User: The target is an ASCH domain-containing protein from Micrococcales.

Target sequence: MMTGSPDPARLDAFWAAVRADQPDLPVERPEAWAFGATPAQADELLALVLEGTKTATASSLWDYEAAGDPLPQVGEVAIVLDGSGRPRAVLETTDVQVVPFDQVGPAHAHAEGEGDRSLEYWRRVHEAFWRTHSEDPRGFAPDMPVVCERIRVVAAPATV

Starting minibinder: RPTLEDAIAKLRELLAAGRREEIDAQRLGPYTFRAVEEGDRVWYIIRRAGRDRITVVAREPRR

Co-folded model of the target and the binder:
């Protein structure tokens, strides 16, 4: 079966096209990834980003610690892929705050743009997500530290 | 430290070798591998543990 994975040449061409229009962006191609836990979810969440509904995302700090990863930094850019692995956009992190899960507020939930955009929806789906997908033994807890990022679309060129 | 490109290569090697049943047991640094059934397809993806982020590597018809 053929692959749907990110082709390095396609990613390089995408980045070159983006930089031709915005030469202040880094010369080295940034990390590429897709939102969510499944291809369908990746397409759904990307659509929210491209239409301006989704301007925030959340991660577990415990997973950063378990991986030994640095936290995201304001100003970092990334290439966002669709559910088939094709590059579709460049996002910039514009704010980073670490907030206990039970202290995440309705403004963040609204900015994530999912479902009815309510805090109650956000809490339900994110608890389920971390109970299902976190590999840190602590999994989910109401006081778990959540890395809340604000993001903006820097570029979304036509399909490459 | 392993990169996403290293993880992609490892998953592709497992697929090329026909070792699909071993995918869920594999890890490379912060990357884990999953086979996901959606509709009539099986997708082979890479995740970083607990993050709301994936990379799709391949897809095949189901069975």
């Amino acid at each position: 079966m053929m692959t749907g994975s990110p082709d390095p040449a396609r990613l390089d061409a995408f980045w070159a096209a983006v930089r031709a229009d915005q030469p202040d962006l880094p010369v080295e191609r940034p990390e590429a990834w897709a939102f969510g836990a499944t291809p369908a979810q990746a397409d759904e969440l990307l659509a929210l980003v491209l239409e301006g509904t989704k301007t925030a995302t959340a991660s577990s700090l415990w997973d950063y610690e378990a991986a030994g990863d640095p936290l995201p930094q304001v100003g970092e850019v990334a290439i966002v892929l669709d559910g088939s692995g094709r590059p579709r956009a460049v996002l910039e992190t514009t704010d980073v705050q670490v907030v206990p899960f039970d202290q995440v507020g309705p403004a963040h939930a609204h900015a994530e743009g999912e479902g009815d955009r309510s805090l109650e929806y956000w809490r339900r789906v994110h608890e389920a997500f971390w109970r299902t997908h976190s590999e840190d033994p602590r999994g989910f807890a109401p006081d778990m530290p959540v890395v809340c990022e604000r993001i903006r679309v820097v570029a979304a060129p036509a399909t490459v | 430290r392993p990169t996403l490109e290293d993880a992609i290569a490892k998953l592709r090697e497992l697929l090329a070798a026909g070792r699909r049943e071993e995918i869920d047991a594999q890890r490379l640094g912060p990357y884990t591998f999953r086979a996901v059934e959606e509709g009539d397809r099986v997708w082979y993806i890479i995740r970083r543990a607990g993050r709301d982020r994936i990379t799709v590597v391949a897809r095949e018809p189901r069975r």

Expert: All structures and changes in binding here are computed predictions, not measurements.

User: What does G50A do in the binder's loop, where glycine grazes target D63, H133, S134 and E135?

Expert: It is predicted to boost binding, and this mutant becomes the parent. A50 rests against target Y64 and D69. The methyl group probably adds contact surface and may stiffen the loop.

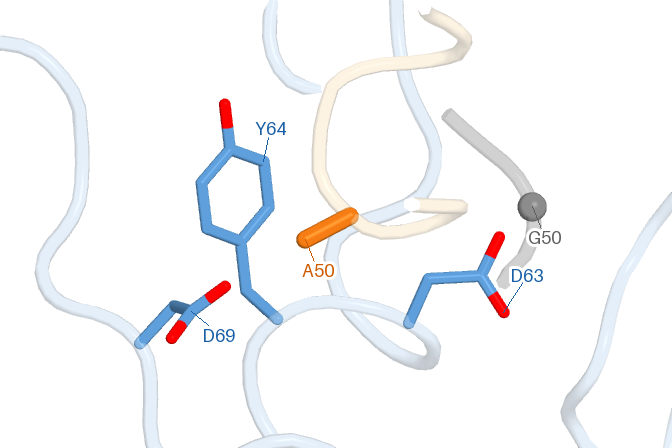
G50A near target D63, Y64 and D69, with the old binder overlaid on the new pose (old side chain gray, new orange, target blue). Here and below, any dashes link polar atoms that lie close in one sampled model; the text counts only contacts that most of the models share.

User: What about D52N with T55V in strand 3? D52 pairs with the backbone of target G36, contacts F129 and W130, and sits near D63; T55 touches target P6.

Expert: Predicted affinity increases, and both are kept. N52 retains target G36 and F129 and hydrogen-bonds to the target's A58 backbone, while V55 stays against P6. Removing a negative charge beside target D63 plausibly helps, though either mutation could be responsible.

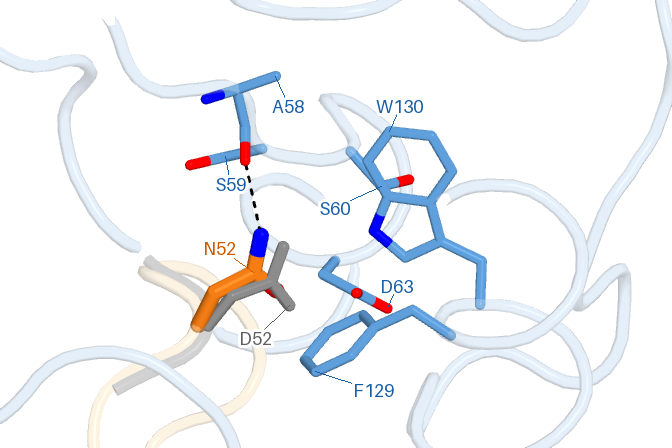
D52N among target A58, S59, S60, D63, F129 and W130.

User: And E38P with R59P? E38, in strand 1, hydrogen-bonds to target T38 and the A40 backbone; R59, in strand 3, brushes target M1 and T3.

Expert: The pair is predicted to diminish binding sharply, so the parent stays. No reliable bound arrangement emerges. Proline lacks a backbone NH and may disrupt either strand, and it cannot replace the glutamate's hydrogen bonds.

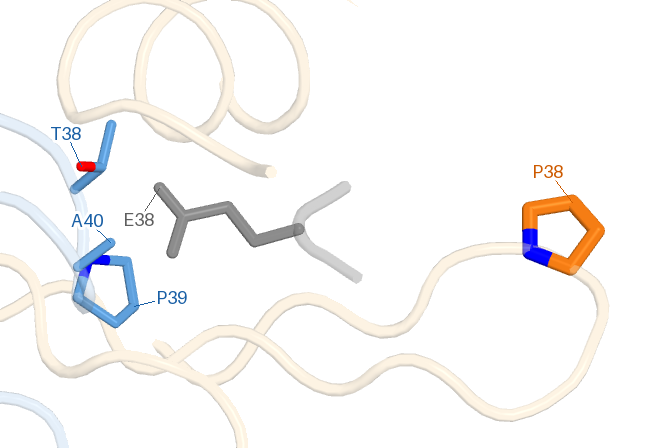
E38P overlaid on the parent's pose, beside target T38, P39 and A40.

User: W43, in strand 2, lies against target P39. How does W43Y fare?

Expert: Predicted affinity is essentially unchanged, and the parent keeps W43. Tyrosine also covers target P39, suggesting that either aromatic side chain suits the proline ring.

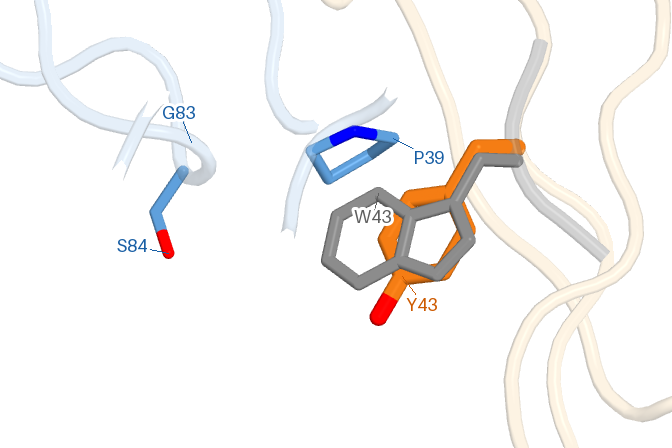
W43Y with target P39, G83 and S84.

User: What happens with R51Y and R53W? Loop residue R51 contacts target Y64, the P70 backbone and, through a salt bridge, E76. R53, in strand 3, leans on target W33.

Expert: Predicted affinity decreases greatly, and neither is kept. Both new rings meet target W33, while binder N52 loses its hydrogen bonds to target G36 and A58. Bulky aromatics may distort the strand pairing, and they remove positive charge from an acidic neighborhood.

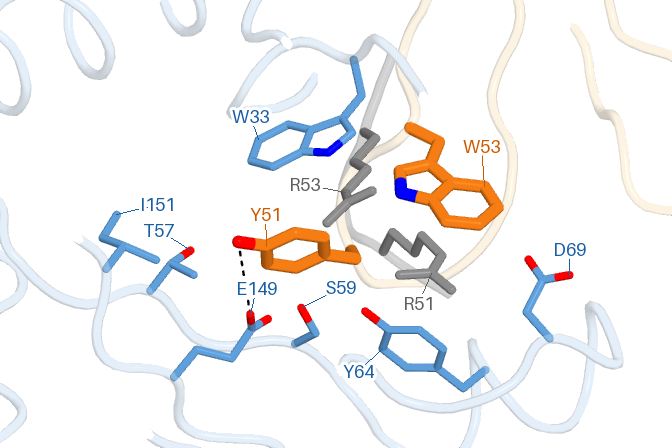
R51Y and R53W amid target residues including W33, Y64, D69 and E149.

User: V57, in strand 3, only skims target T3 and S5. What does V57N do?

Expert: It is predicted to diminish binding severely and is dropped. N57 pairs with the backbone of target T3, but the binder shifts and loses salt bridges to target E31 and E135. Valine's preference for strands may matter more than its sparse contacts suggest.

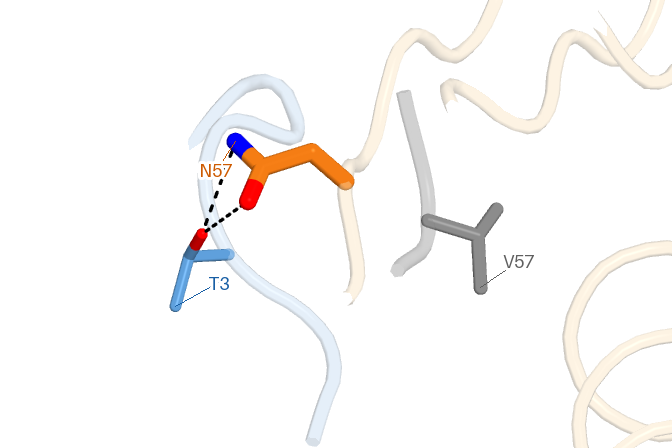
V57N beside target T3, with the old binder overlaid on the new pose.

User: How about V36I with E38I in strand 1? V36 touches target T38, and E38 hydrogen-bonds to target T38 and A40.

Expert: Predicted affinity decreases, so the parent stands. I36 makes only glancing contact, and I38 sits against target P39 without the hydrogen bonds. Losing those is a likely cost, although V36I may contribute.

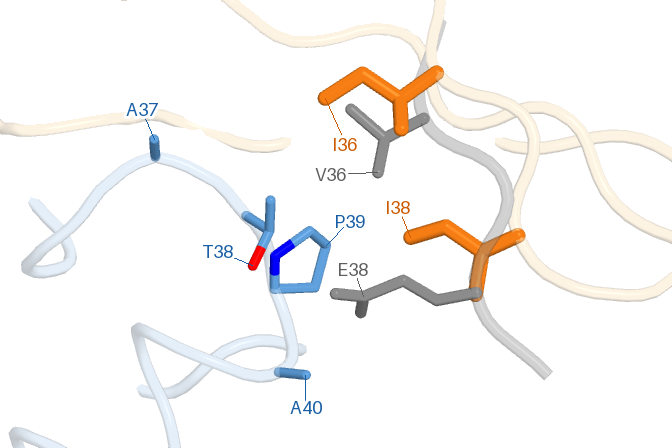
V36I and E38I along target A37, T38, P39 and A40.

User: And W43R with A49N in strand 2? W43 covers target P39, and A49 touches target E135.

Expert: A large decrease in affinity is predicted, and both are discarded. The binder has no dependable placement, so contacts cannot explain the result. Arginine may be a poor substitute for an aromatic face, or asparagine may fit badly beside the loop.

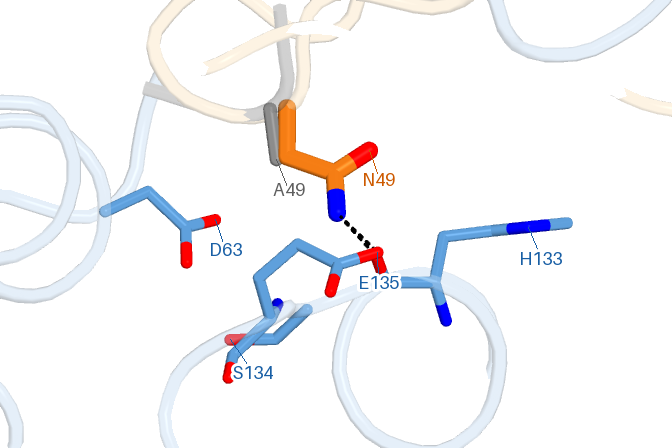
A49N near target D63, H133, S134 and E135.

User: What do I46V and R59S do? I46, in strand 2, has no consistent target contact, and R59 grazes target M1 and T3.

Expert: Together they are predicted to boost binding, giving a new parent. V46 still has no lasting contact, while S59 hydrogen-bonds to target T3 through both backbone and side chain. This may secure the target's N-terminal tail along strand 3, though serine's share is not isolated.

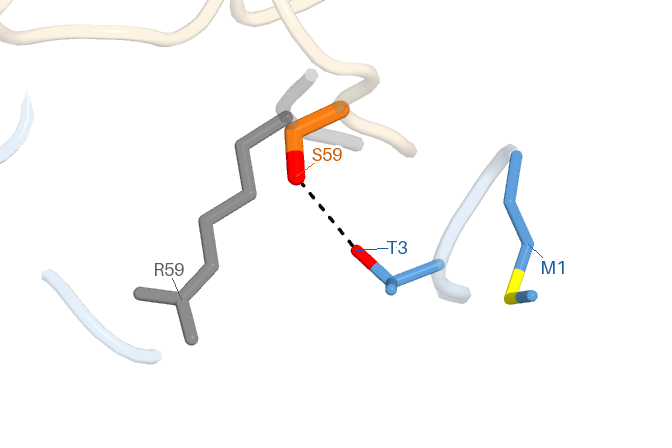
R59S with target M1 and T3.

User: What about V57T with E60M in strand 3? V57 now pairs with the backbone of target S5, and E60 touches target M2.

Expert: Predicted affinity decreases steeply, and the parent is retained. T57 keeps the backbone bond and M60 meets target M1, so local contacts explain little. Together with V57N, this hints that position 57 prefers a nonpolar side chain, but E60M could share the blame.

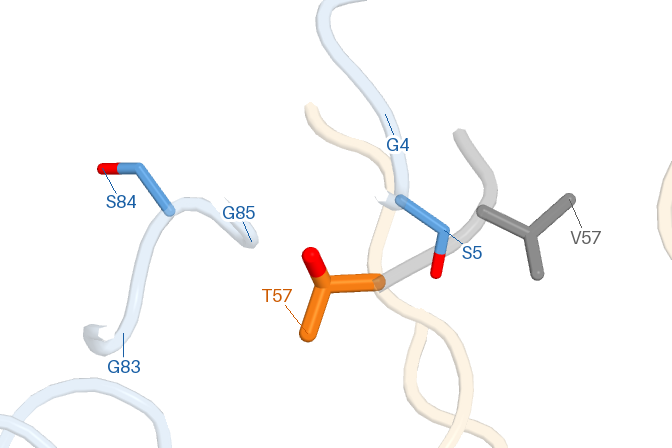
V57T near target G4, S5, G83, S84 and G85.

User: Binder A58, also in strand 3, rests on target M2. How does A58L do?

Expert: It is predicted to diminish binding, so alanine stays. Leucine reaches target M2 and G4, but binder E38 loses its hydrogen bond to target T38. The extra bulk may nudge the interface out of alignment.

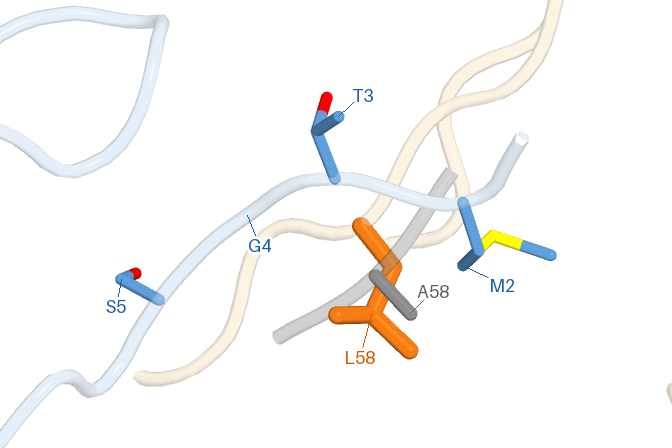
A58L beside target M2, T3, G4 and S5.

User: And R1Q with I54Q? N-terminal R1 hydrogen-bonds to the backbone of target G68. I54, in strand 3, pairs with target A34 and nestles against G36, A37 and T38.

Expert: Modelled affinity decreases, and neither carries forward. Q1 merely brushes target G68, while Q54 keeps its contacts and adds hydrogen bonds to the target's F35 and T38 backbone. These may not repay the cost of burying an amide, and losing R1's charge may also hurt.

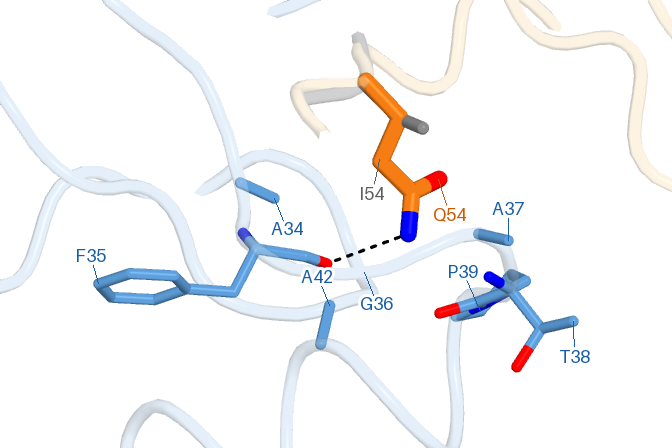
I54Q against target A34 through P39 and A42.

User: What comes of I45L with R48D in strand 2? I45 lightly contacts target A37, T38 and P39, and R48 forms salt bridges with target E31 and D69.

Expert: Predicted affinity increases, making this mutant the parent. Binder L45 remains peripheral and D48 has no stable partner, so their own contacts do not explain the gain. The effect may be indirect, since binder R47 now engages target G36 and A37, and binder Y44 reaches target M2.

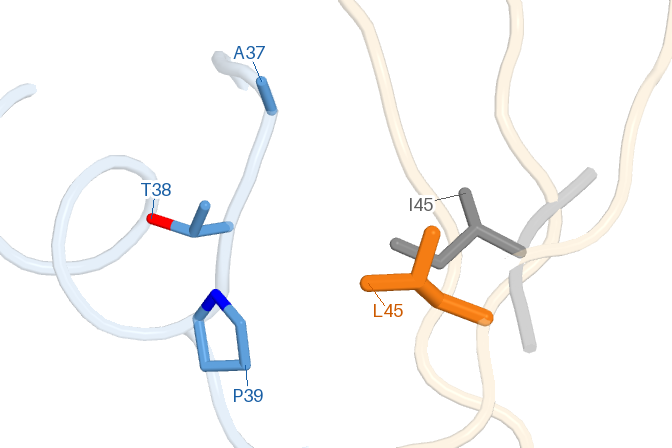
I45L near target A37, T38 and P39.

User: How about R1V with A49L? R1 now forms a salt bridge with target D69, and A49 skims target F129, H133 and E135.

Expert: These are predicted to diminish binding and are set aside. V1 disengages, L49 presses on target E135, and binder R47 loses target G36 and A37. Either the missing salt bridge or crowding by leucine could account for it.

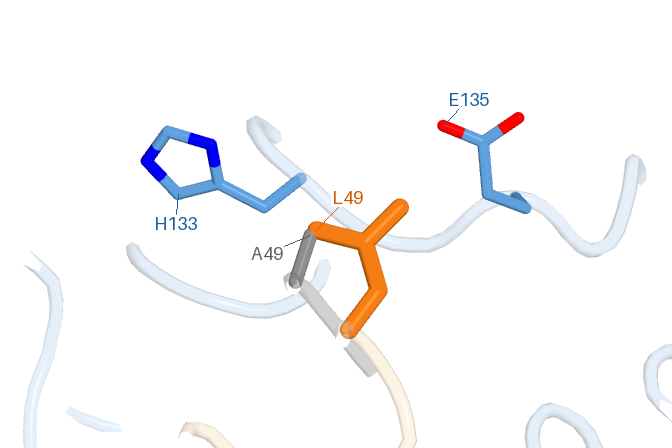
A49L beside target H133 and E135.

User: And V36Q with N52Y? V36 touches target T38; N52 pairs with target G36 and contacts F129.

Expert: A decrease in affinity is predicted, leaving the parent in place. Q36 makes only faint contact. Y52 additionally reaches target A37, Q41 and L45, but binder R47 again loses target G36 and A37. The ring may displace that arginine, though V36Q's effect cannot be separated.

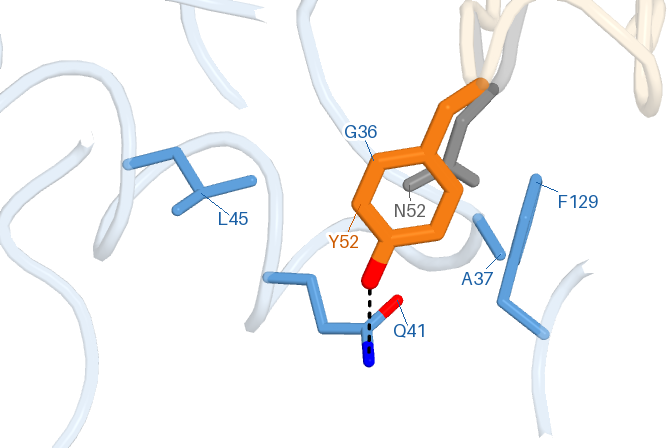
N52Y among target G36, A37, Q41, L45 and F129.

User: Loop residue A50 now lies against target D63. What does A50G do?

Expert: The reversal is predicted to diminish binding, so A50 remains. Glycine gains a backbone hydrogen bond with target S60, yet binder V36 loses target T38 and binder R47 its bond to target G36. Alanine wins in both backgrounds, perhaps by restraining the loop.

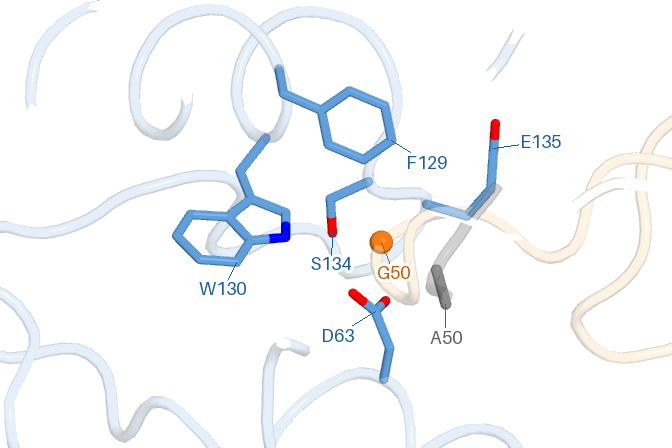
A50G with target D63, F129, W130, S134 and E135.

User: What about A50H with E60Y, where the old residues touch target D63 and M2, respectively?

Expert: Predicted affinity holds about level, and neither is adopted. H50 contacts target D63 and Y64 and hydrogen-bonds to D69, while Y60 hardly reaches the tail and binder L15 and Y44 lose target M2. Gains and losses may cancel.

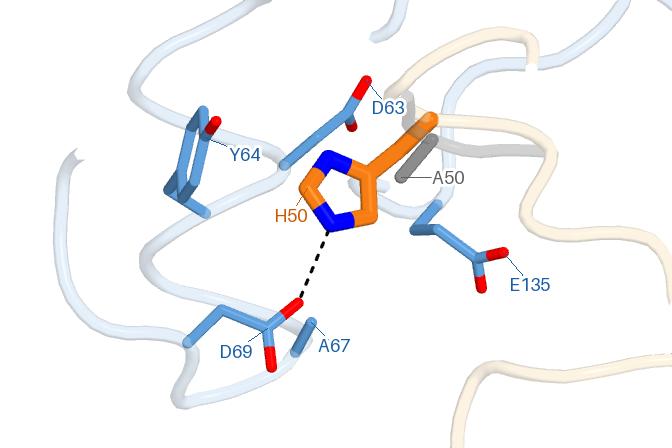
A50H near target D63, Y64, A67, D69 and E135.

User: How do I54Y and V56F fare in strand 3? I54 contacts target A34, A37 and T38; V56 touches target S84 and bonds through its backbone to target S5.

Expert: Computed affinity decreases, and the parent stays. Y54 still pairs with target A34, but F56 leaves target S5 and S84 for the patch I54 occupies in the parent. The two rings probably compete for limited room.

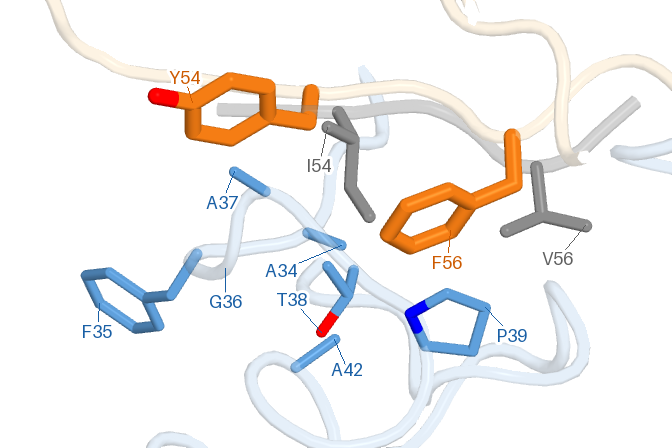
I54Y and V56F against target A34 through P39 and A42.

User: Loop residue P30 grazes target A67. What does P30F do?

Expert: No appreciable change in binding is predicted, so proline is kept. F30 contacts target A66, A67 and E135, while binder V36 loses target T38. The added surface seems to bring little net benefit.

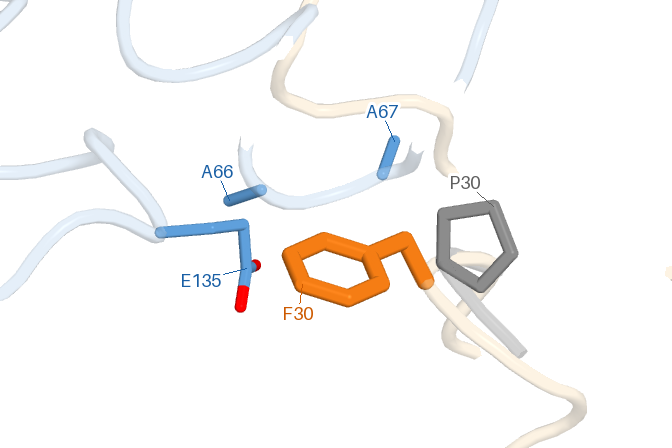
P30F with target A66, A67 and E135.

User: Which design is best overall?

Expert: It carries I45L, I46V, R48D, G50A, D52N, T55V and R59S. Its predicted affinity is far higher than the starting design's, and its interface is modelled with confidence.

Final sequence: RPTLEDAIAKLRELLAAGRREEIDAQRLGPYTFRAVEEGDRVWYLVRDAARNRIVVVASEPRR

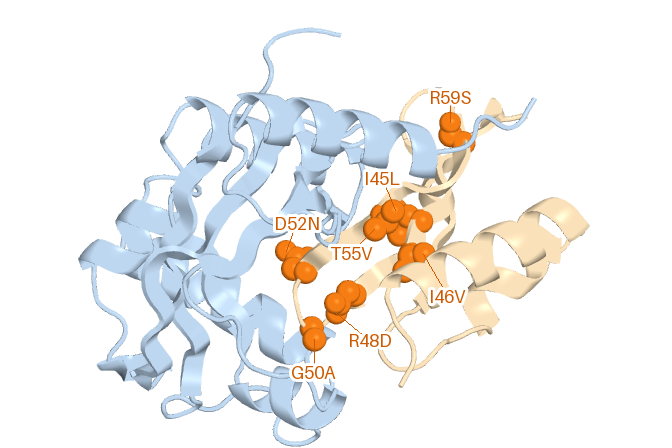
The final complex, with the target pale blue, the binder pale orange and the mutated side chains as orange spheres.

User: What does this target want from a binder?

Expert: The predictions favor a strand, binder residues 52 to 59, whose backbone pairs with target G36, A34, S5 and T3. Compact side chains appear to suit it: neutral N52 near target D63, nonpolar branched residues at 54 to 57, alanine at 58 and serine at 59.

Around that strand, they favor binder alanine over glycine at 50, an aromatic at 43 against target P39, and E38 hydrogen-bonding to target T38 and A40. Binder R1 and R51 complement target D69, and binder R53 lies on target W33, whereas the salt bridges from binder position 48 are dispensable.

Mutants with prolines in the strands, polar residues at 57, or added bulk at 51 to 54, 56 or 58 are predicted to bind less well, although most combine mutations, which leaves individual blame uncertain. Extra local contact is a poor guide, since it often comes with losses elsewhere in the modelled interface.